# A nanobody at the surface of an LprI-like protein

The starting design is a 126-residue nanobody that sits against helices and loops of its target, a lysozyme inhibitor LprI-like N-terminal domain-containing protein from Pseudomonadota.

Target sequence: MLAMSCHAETDCEFPEEMCTAQAAFDLADTEMAETLDAVQTKIANNGFEDFMVEPADIAESLELGQSAWTNYRDEHCTAVFRLMSGGTSRHVDELDCMTELTEARTVQLRELYDVAP

Starting nanobody: QVQLQESGGGLVQAGGSLRLSCAASERLDSISFIGWFRQGPGKEREFAAAIDLKHNYAYYADSVKGRFTISRDNDKNTVYLQMNSLKPDDTAVYYCAAIRYSASGGGTPGKSEYYWGQGTQVTVSS

Co-folded model of the target and the binder:
């Protein structure tokens, strides 16, 4: 079930733009996690048996690829924070970077492993 | 579960200074932000200052810029709020809060966690 999250975000009392950016990233991170679960389920159900590849090799590629991608995202967005010319929005710019890359990763995973949104 | 304990509040005359402490039950490098909030008599709780613990970068509300300074001591797992040039309008209960973001290093589903201290009273007499 891919219902939109309707959970209230009443806990954040930091400045509104920071709360908004964090909520956007949390949503993107949740969608990626759900997509990873879908891929893992497909592997467990022999969903790639026609490809002449061991399920363990598929799982290894998923795990190592995701780990490497996560490190790339974190370092790239750290660079975004560092290269901002100052001001109150540096944290927001870093979170926007994280969100964009995480949304793009979800698309990559869906396409590579042929899982639905 | 992060536990936070504020200290350092008290009574001070206008123009004076106080330093608040926020001691965390965990290492600061496991926490994303620590912020200070205050609630004056009959007012809603408002943001005063925060520190991004990853980047060691501070943010201040306009009402306290130039008078308040936030800092940290990693060895004591403590964040400080140095409050100078205090005014009667600064009278409030001051709370520290911590955020741990879900995105610190992969795999954790997207839920940020927010933790609050119990507050410390600051009273500025005219």
């Amino acid at each position: 079930m891919l219902a939109m999250s309707c959970h209230a975000e009443t806990d954040c009392e930091f400045p509104e733009e920071m709360c908004t950016a964090q909520a956007a990233f949390d949503l993107a991170d949740t969608e990626m996690a759900e997509t990873l679960d879908a891929v893992q389920t497909k592997i467990a159900n022999n969903g790639f048996e026609d490809f002449m590849v061991e399920p363990a090799d598929i799982a290894e590629s998923l795990e190592l690829g995701q780990s490497a991608w996560t490190n790339y995202r974190d370092e790239h967005c750290t660079a975004v924070f560092r290269l901002m010319s100052g001001g109150t929005s540096r944290h927001v710019d870093e979170l926007d970077c994280m969100t964009e890359l995480t949304e793009a990763r979800t698309v990559q995973l869906r396409e590579l492993y042929d899982v639905a949104p | 579960q992060v536990q936070l304990q504020e200290s350092g509040g008290g009574l001070v005359q206008a123009g004076g200074s106080l330093r608040l402490s926020c001691a965390a039950s965990e290492r600061l490098d496991s926490i994303s932000f620590i912020g200070w909030f205050r609630q004056g008599p009959g007012k809603e709780r408002e943001f005063a200052a925060a520190i991004d613990l990853k980047h060691n970068y501070a943010y201040y509300a306009d009402s306290v810029k130039g008078r308040f300074t936030i800092s940290r001591d990693n060895d004591k797992n403590t964040v400080y709020l140095q409050m100078n040039s205090l005014k009667p309008d600064d009278t409030a209960v001051y709370y520290c809060a911590a955020i741990r973001y879900s995105a610190s290093g992969g795999g954790t589903p997207g839920k940020s966690e927010y933790y609050w201290g119990q507050g410390t009273q600051v009273t500025v007499s005219s």

The nanobody's framework covers the target's Glu13–Pro15 loop. Of its three binding loops, CDR1 lies against target Phe14 and His91, CDR2 reaches target Phe81 and Glu94, and CDR3 follows the target helix bearing Gln22, Asp26 and Asp29.

Numbering is sequential along each chain, with no antibody scheme, and residues belong to the nanobody unless marked as the target's. All structures and effects on binding are computed, not measured.

## Around the target's Phe14 loop and Gln22 helix

Problem 1. Tyr57 rests on target Phe81 and Arg90, and the Gly110 backbone hydrogen-bonds to target Asp29. If we introduce Tyr57Thr and Gly110Pro, should we expect improvement?

Solution. No, expect a decline, so the starting design remains the lead. The variant cannot be placed reliably, leaving its contacts unknown. Threonine lacks tyrosine's ring and proline cannot donate a backbone hydrogen bond, so either might contribute.

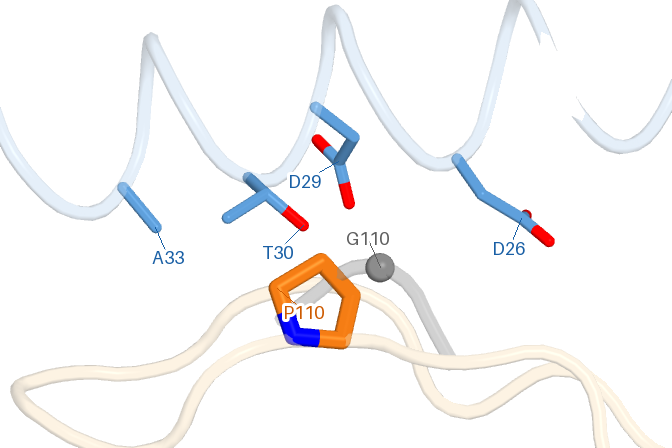
Gly110Pro near target Asp26, Asp29, Thr30 and Ala33, with the old residue gray, the new one orange and target residues blue. The close-ups each come from a single predicted structure, whose polar contacts are dashed; the text counts only contacts that most of the models share.

Problem 2. Ile99 in CDR3 lies against target Phe14. Is Ile99Met neutral for binding?

Solution. No, it is predicted to be beneficial and is kept. Methionine only grazes target Phe14 and Gln22, but Tyr114 now meets target Phe14, and Tyr57 and Tyr59 gain contacts with target Gly87 and Thr88. A flexible, unbranched side chain may let the surfaces settle together.

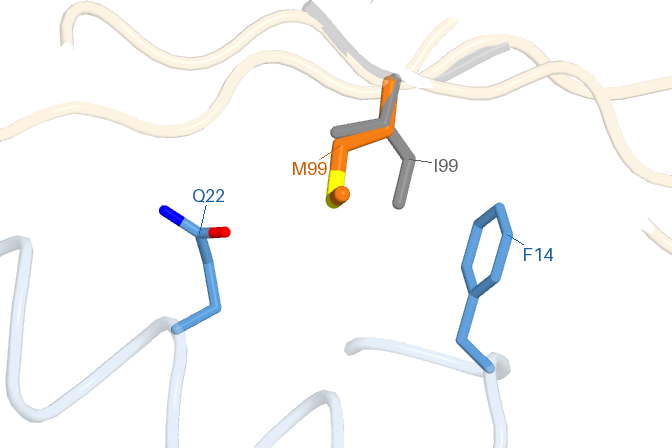
Ile99Met beside target Phe14 and Gln22.

Problem 3. Tyr114 in CDR3 covers target Cys12 and Phe14. Does Tyr114Ala make a better or a worse binder?

Solution. A far worse one, by prediction, and the swap is dropped. Alanine makes no lasting contact, probably because a methyl group cannot span the gap the ring fills.

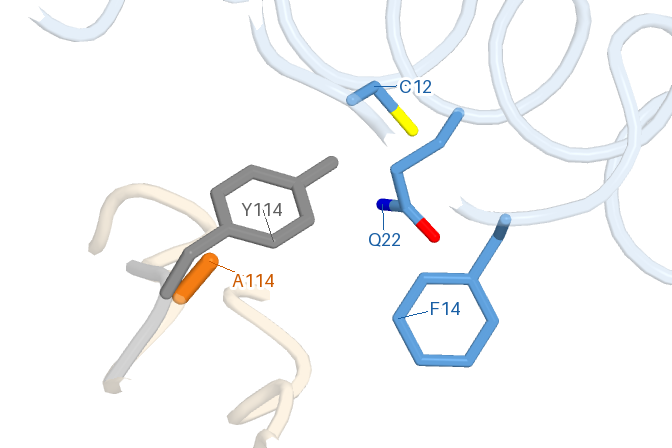
Tyr114Ala with target Cys12, Phe14 and Gln22.

Problem 4. Ser32 in CDR1 has no stable contact, while Ser112 in CDR3 hydrogen-bonds to target Gln22 and Asp26. Does the variant with Ser32Leu and Ser112Thr hold on more tightly?

Solution. In the model, yes, and it becomes the current lead. Leu32 brushes target Gln22, while Thr112 keeps the bonds and adds packing on that residue. Threonine's extra methyl plausibly helps, though neither swap is tested alone.

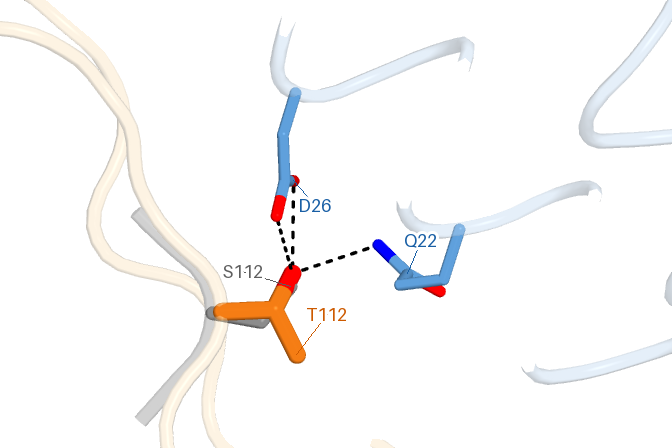
Ser112Thr beside target Gln22 and Asp26.

Problem 5. Thr112 bonds to target Gln22 and Asp26, and Glu113 touches target Ala8. Should we expect Thr112Ser with Glu113Tyr to improve the binder?

Solution. No, expect a decline; neither is kept. Serine retains threonine's contacts, Tyr113 skims target Glu9 and Thr10, and packing on target Cys6, His7 and Phe14 is reduced. The bulky tyrosine may unsettle this stretch, but the return to serine could also matter.

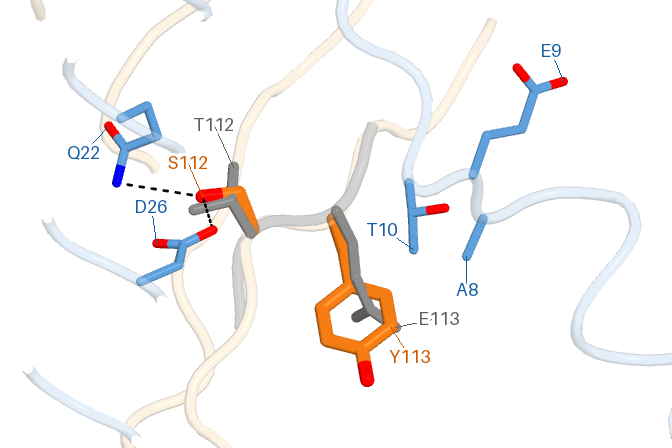
Thr112Ser and Glu113Tyr with target Ala8, Glu9, Thr10, Gln22 and Asp26.

## The middle of CDR3 and the aromatic contacts

Problem 6. Neither Ala58 in CDR2 nor Gly107 in CDR3 steadily touches the target. Is Ala58Pro with Gly107Val neutral?

Solution. No, the pair is computed to be beneficial and carries forward. Pro58 stays off the target, while Val107 settles on target Leu36 and Asp37. Ser104 gains a hydrogen bond to target Arg73, and the Gly105 backbone gains one to target Gln66, although two other backbone bonds disappear. Valine may give the loop a nonpolar anchor, but an indirect effect of proline remains possible.

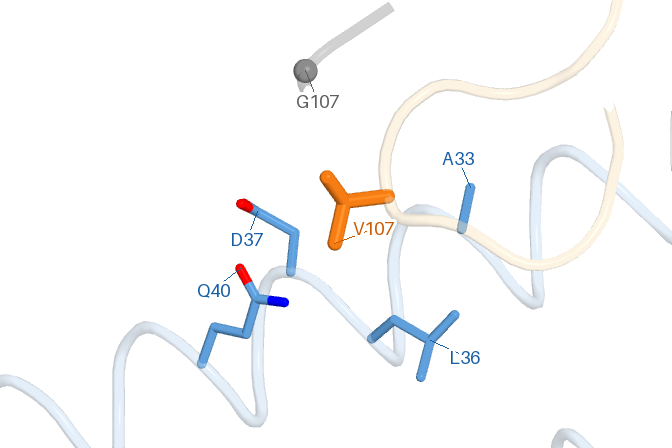
Gly107Val near target Ala33, Leu36, Asp37 and Gln40, with the old binder laid onto the new pose.

Problem 7. Phe33 in CDR1 contacts target Phe14 and His91, and Thr108 grazes target Ala33. Do Phe33Leu and Thr108Ser make the binder better or worse?

Solution. Neither; predicted binding stays comparable, and the current lead stands. Both replacements keep those contacts, suggesting that leucine supplies enough nonpolar bulk here.

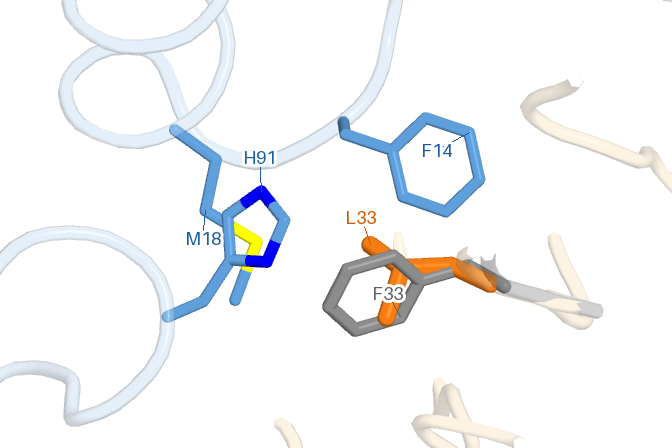
Phe33Leu among target Phe14, Met18 and His91.

Problem 8. Tyr101 rests on target Phe25 and bonds to target Asp29, while Tyr114 lies along target Glu9 through Cys12 and Phe14. Do Tyr101Trp and Tyr114Asn tighten the hold?

Solution. Seemingly not; the modelled grip loosens greatly, and both are discarded. Trp101 still meets target Phe25 and Asp29. Asn114 hydrogen-bonds to the target backbone but loses all the ring's packing, the likelier cause given round 3.

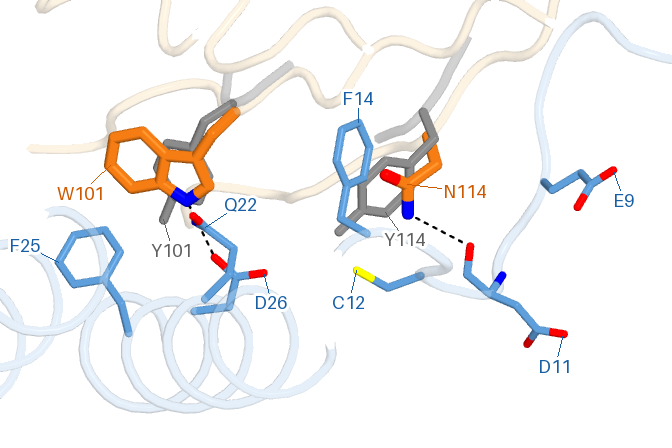
Tyr114Asn and Tyr101Trp with target Glu9, Asp11, Cys12, Phe14, Phe25 and Asp26.

Problem 9. Leu53 in CDR2 has no lasting contact, and Tyr101 touches target Phe25 and Asp29. If we introduce Leu53Trp and Tyr101Phe, should the binder improve?

Solution. Yes, improvement is expected, and both join the current lead. Trp53 stays off the target, while Phe101 lies against target Phe25 and Asp29 without tyrosine's hydrogen bond. The hydroxyl seems dispensable, but the contacts do not explain the gain.

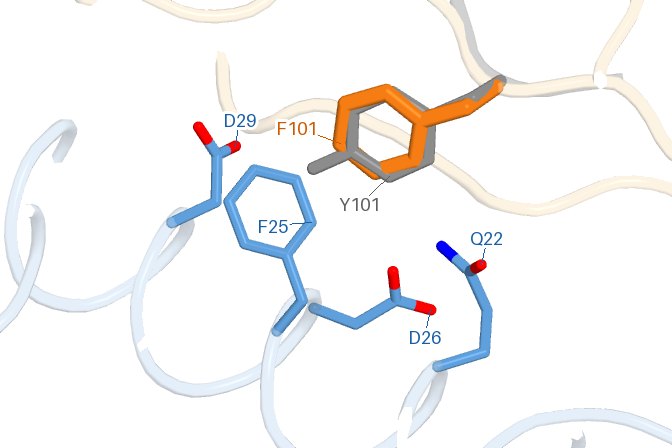
Tyr101Phe beside target Gln22, Phe25, Asp26 and Asp29.

Problem 10. Phe101 covers target Phe25 and Asp29, and Gly106 skims target Ala33 and Leu36. Is Phe101Asn with Gly106Asp neutral?

Solution. No, it is predicted to be detrimental and is set aside. Asn101 trades the packing for a hydrogen bond to target Asp26, while Asp106 keeps only glancing contacts. Losing the ring may hurt, as may adding negative charge near an acidic helix.

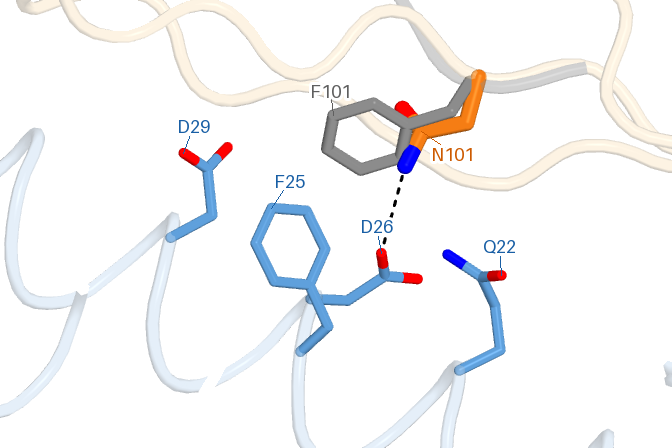
Phe101Asn beside target Gln22, Phe25, Asp26 and Asp29.

## CDR1 and the hydrogen bonds of CDR3

Problem 11. Phe33 contacts target Phe14, Met18 and His91, and Ser104 bonds to target Asp29 and Arg73. Do Phe33Val and Ser104Leu give a better or a worse binder?

Solution. A worse one in the model, so the current lead stays. Val33 reaches only target Phe14, Leu104 has no steady partner, and Gly105 loses its bond to target Gln66. Valine may be too short, and leucine has no hydroxyl to offer; this round cannot separate the two effects.

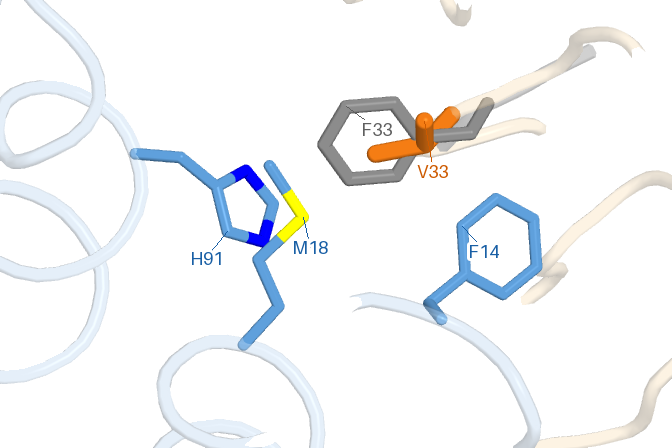
Phe33Val among target Phe14, Met18 and His91.

Problem 12. Leu32 brushes target Gln22, and Tyr114 covers target Thr10 through Cys12 and Phe14. Does the variant with Leu32Phe and Tyr114Gly hold on more tightly?

Solution. Seemingly not; its predicted grip loosens sharply, and it is dropped. Neither new residue keeps a stable contact, and Met99 and Thr112 lose interactions with target Gln22. As in round 3, the missing tyrosine is the likely main cause.

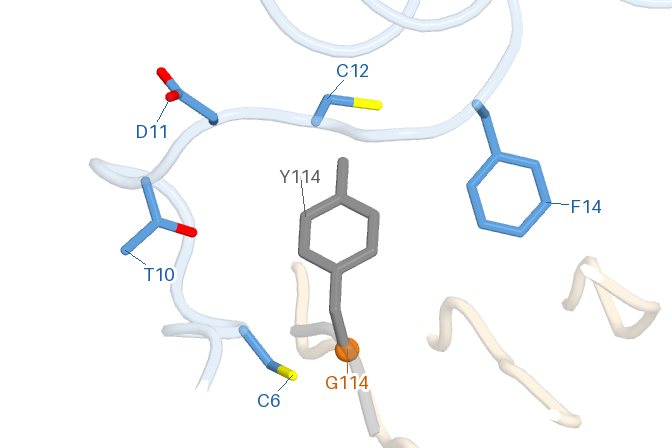
Tyr114Gly with target Cys6, Thr10, Asp11, Cys12 and Phe14.

Problem 13. Ser104 bridges target Asp29 and Arg73, and Thr112 bridges target Gln22 and Asp26. Should we expect Ser104Asn with Thr112Asn to bring improvement?

Solution. No, expect a large decline; neither carries forward. Asn104 merely grazes target Thr70, and Asn112 bonds only to target Asp26. Asparagine is polar too, but its longer amide probably fits poorly where a compact hydroxyl serves two partners.

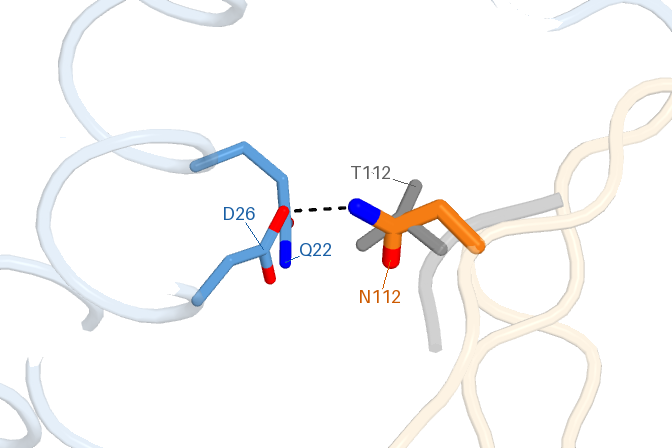
Thr112Asn beside target Gln22 and Asp26.

Problem 14. Phe33 sits against target Phe14, Met18 and His91. Is Phe33Leu alone neutral?

Solution. Yes, it is computed to be neutral, and the current lead keeps phenylalanine. Leucine loses target Met18 but retains target Phe14 and His91, so an aromatic ring appears unnecessary here.

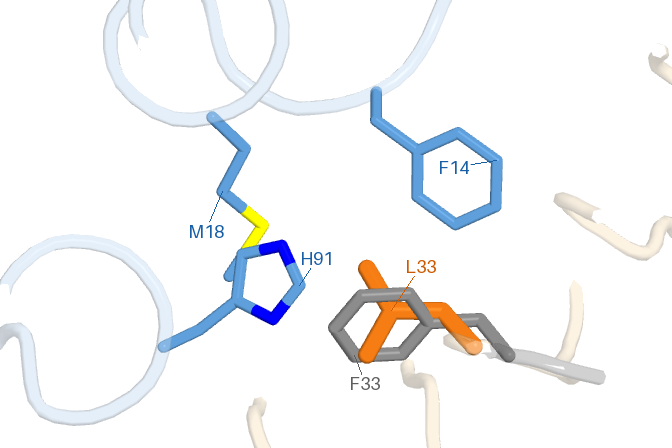
Phe33Leu with target Phe14, Met18 and His91.

Problem 15. Ser104 bonds to target Asp29 and Arg73, and the Gly110 backbone bonds to the same aspartate. Do Ser104Asp and Gly110Met make the binder better or worse?

Solution. Far worse, by prediction, and both are rejected. Met110 keeps the backbone bond and adds packing, but Asp104 loses its partners and Gly105 releases target Gln66. Repulsion between Asp104 and target Asp29 is plausible, though methionine might also distort the loop.

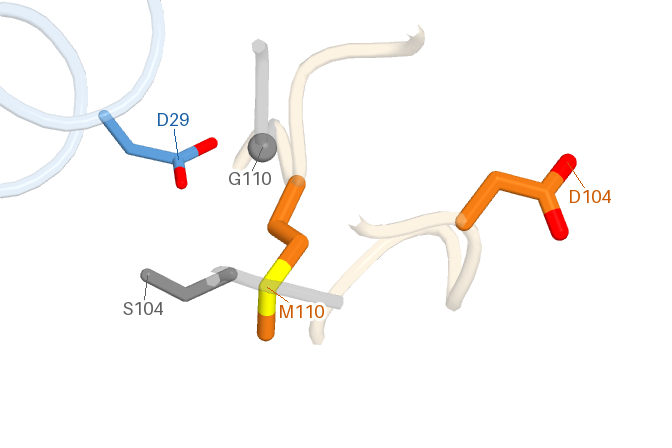
Ser104Asp and Gly110Met near target Asp29, with the old binder laid onto the new pose.

Problem 16. The backbones of Gly105 and Gly110 bond to target Gln66 and Asp29, respectively. Do Gly105Asn and Gly110Leu tighten the hold?

Solution. Seemingly not; the computed grip is much looser, and the current lead stands. Leu110 leans on target Asp29, but both backbone bonds vanish, along with the bonds from Ser104. The loop may need a shape that glycine allows at one or both positions.

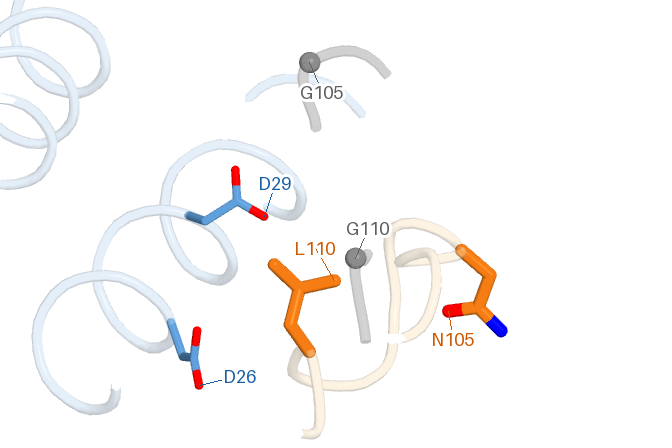
Gly105Asn and Gly110Leu near target Asp26 and Asp29, with the old binder laid onto the new pose.

## The whole interface

The best design comes from round 9 and carries Ser32Leu, Leu53Trp, Ala58Pro, Ile99Met, Tyr101Phe, Gly107Val and Ser112Thr. It is predicted to bind far better than the start, with a confidently modelled interface.

Final nanobody: QVQLQESGGGLVQAGGSLRLSCAASERLDSILFIGWFRQGPGKEREFAAAIDWKHNYPYYADSVKGRFTISRDNDKNTVYLQMNSLKPDDTAVYYCAAMRFSASGGVTPGKTEYYWGQGTQVTVSS

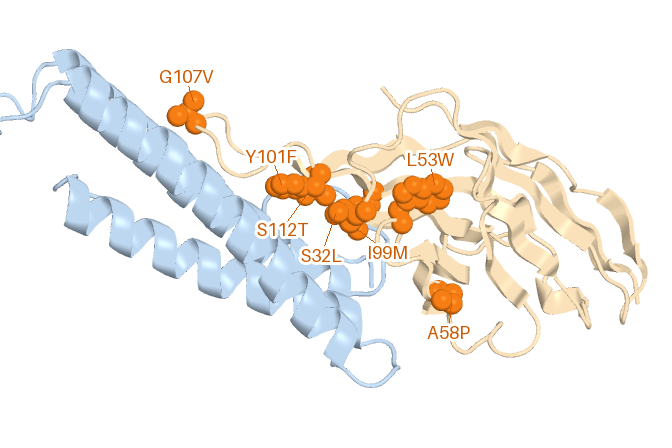
The final complex, with the target pale blue, the binder pale orange and side chains that differ from the start as orange spheres.

The predictions favor nonpolar packing along CDR3. The clearest evidence supports tyrosine at 114 and flexible methionine at 99, both against target Phe14. Paired swaps also point to phenylalanine at 101 over target Phe25 and valine at 107 beside target Leu36. In CDR1, position 33 accepts phenylalanine or leucine.

Among the target's polar residues, the predictions favor small hydroxyl side chains, Ser104 and Thr112, with glycines at 105 and 110 making backbone bonds. The salt bridges from Arg45 to target Glu13 and from Lys54 to target Glu94 persist but are untested.

Above all, the predictions argue against removing the ring at 114. On the evidence of paired swaps, they also discourage valine at 33, asparagine at 101 or 112, larger or acidic residues at 104, and side chains at 105 or 110.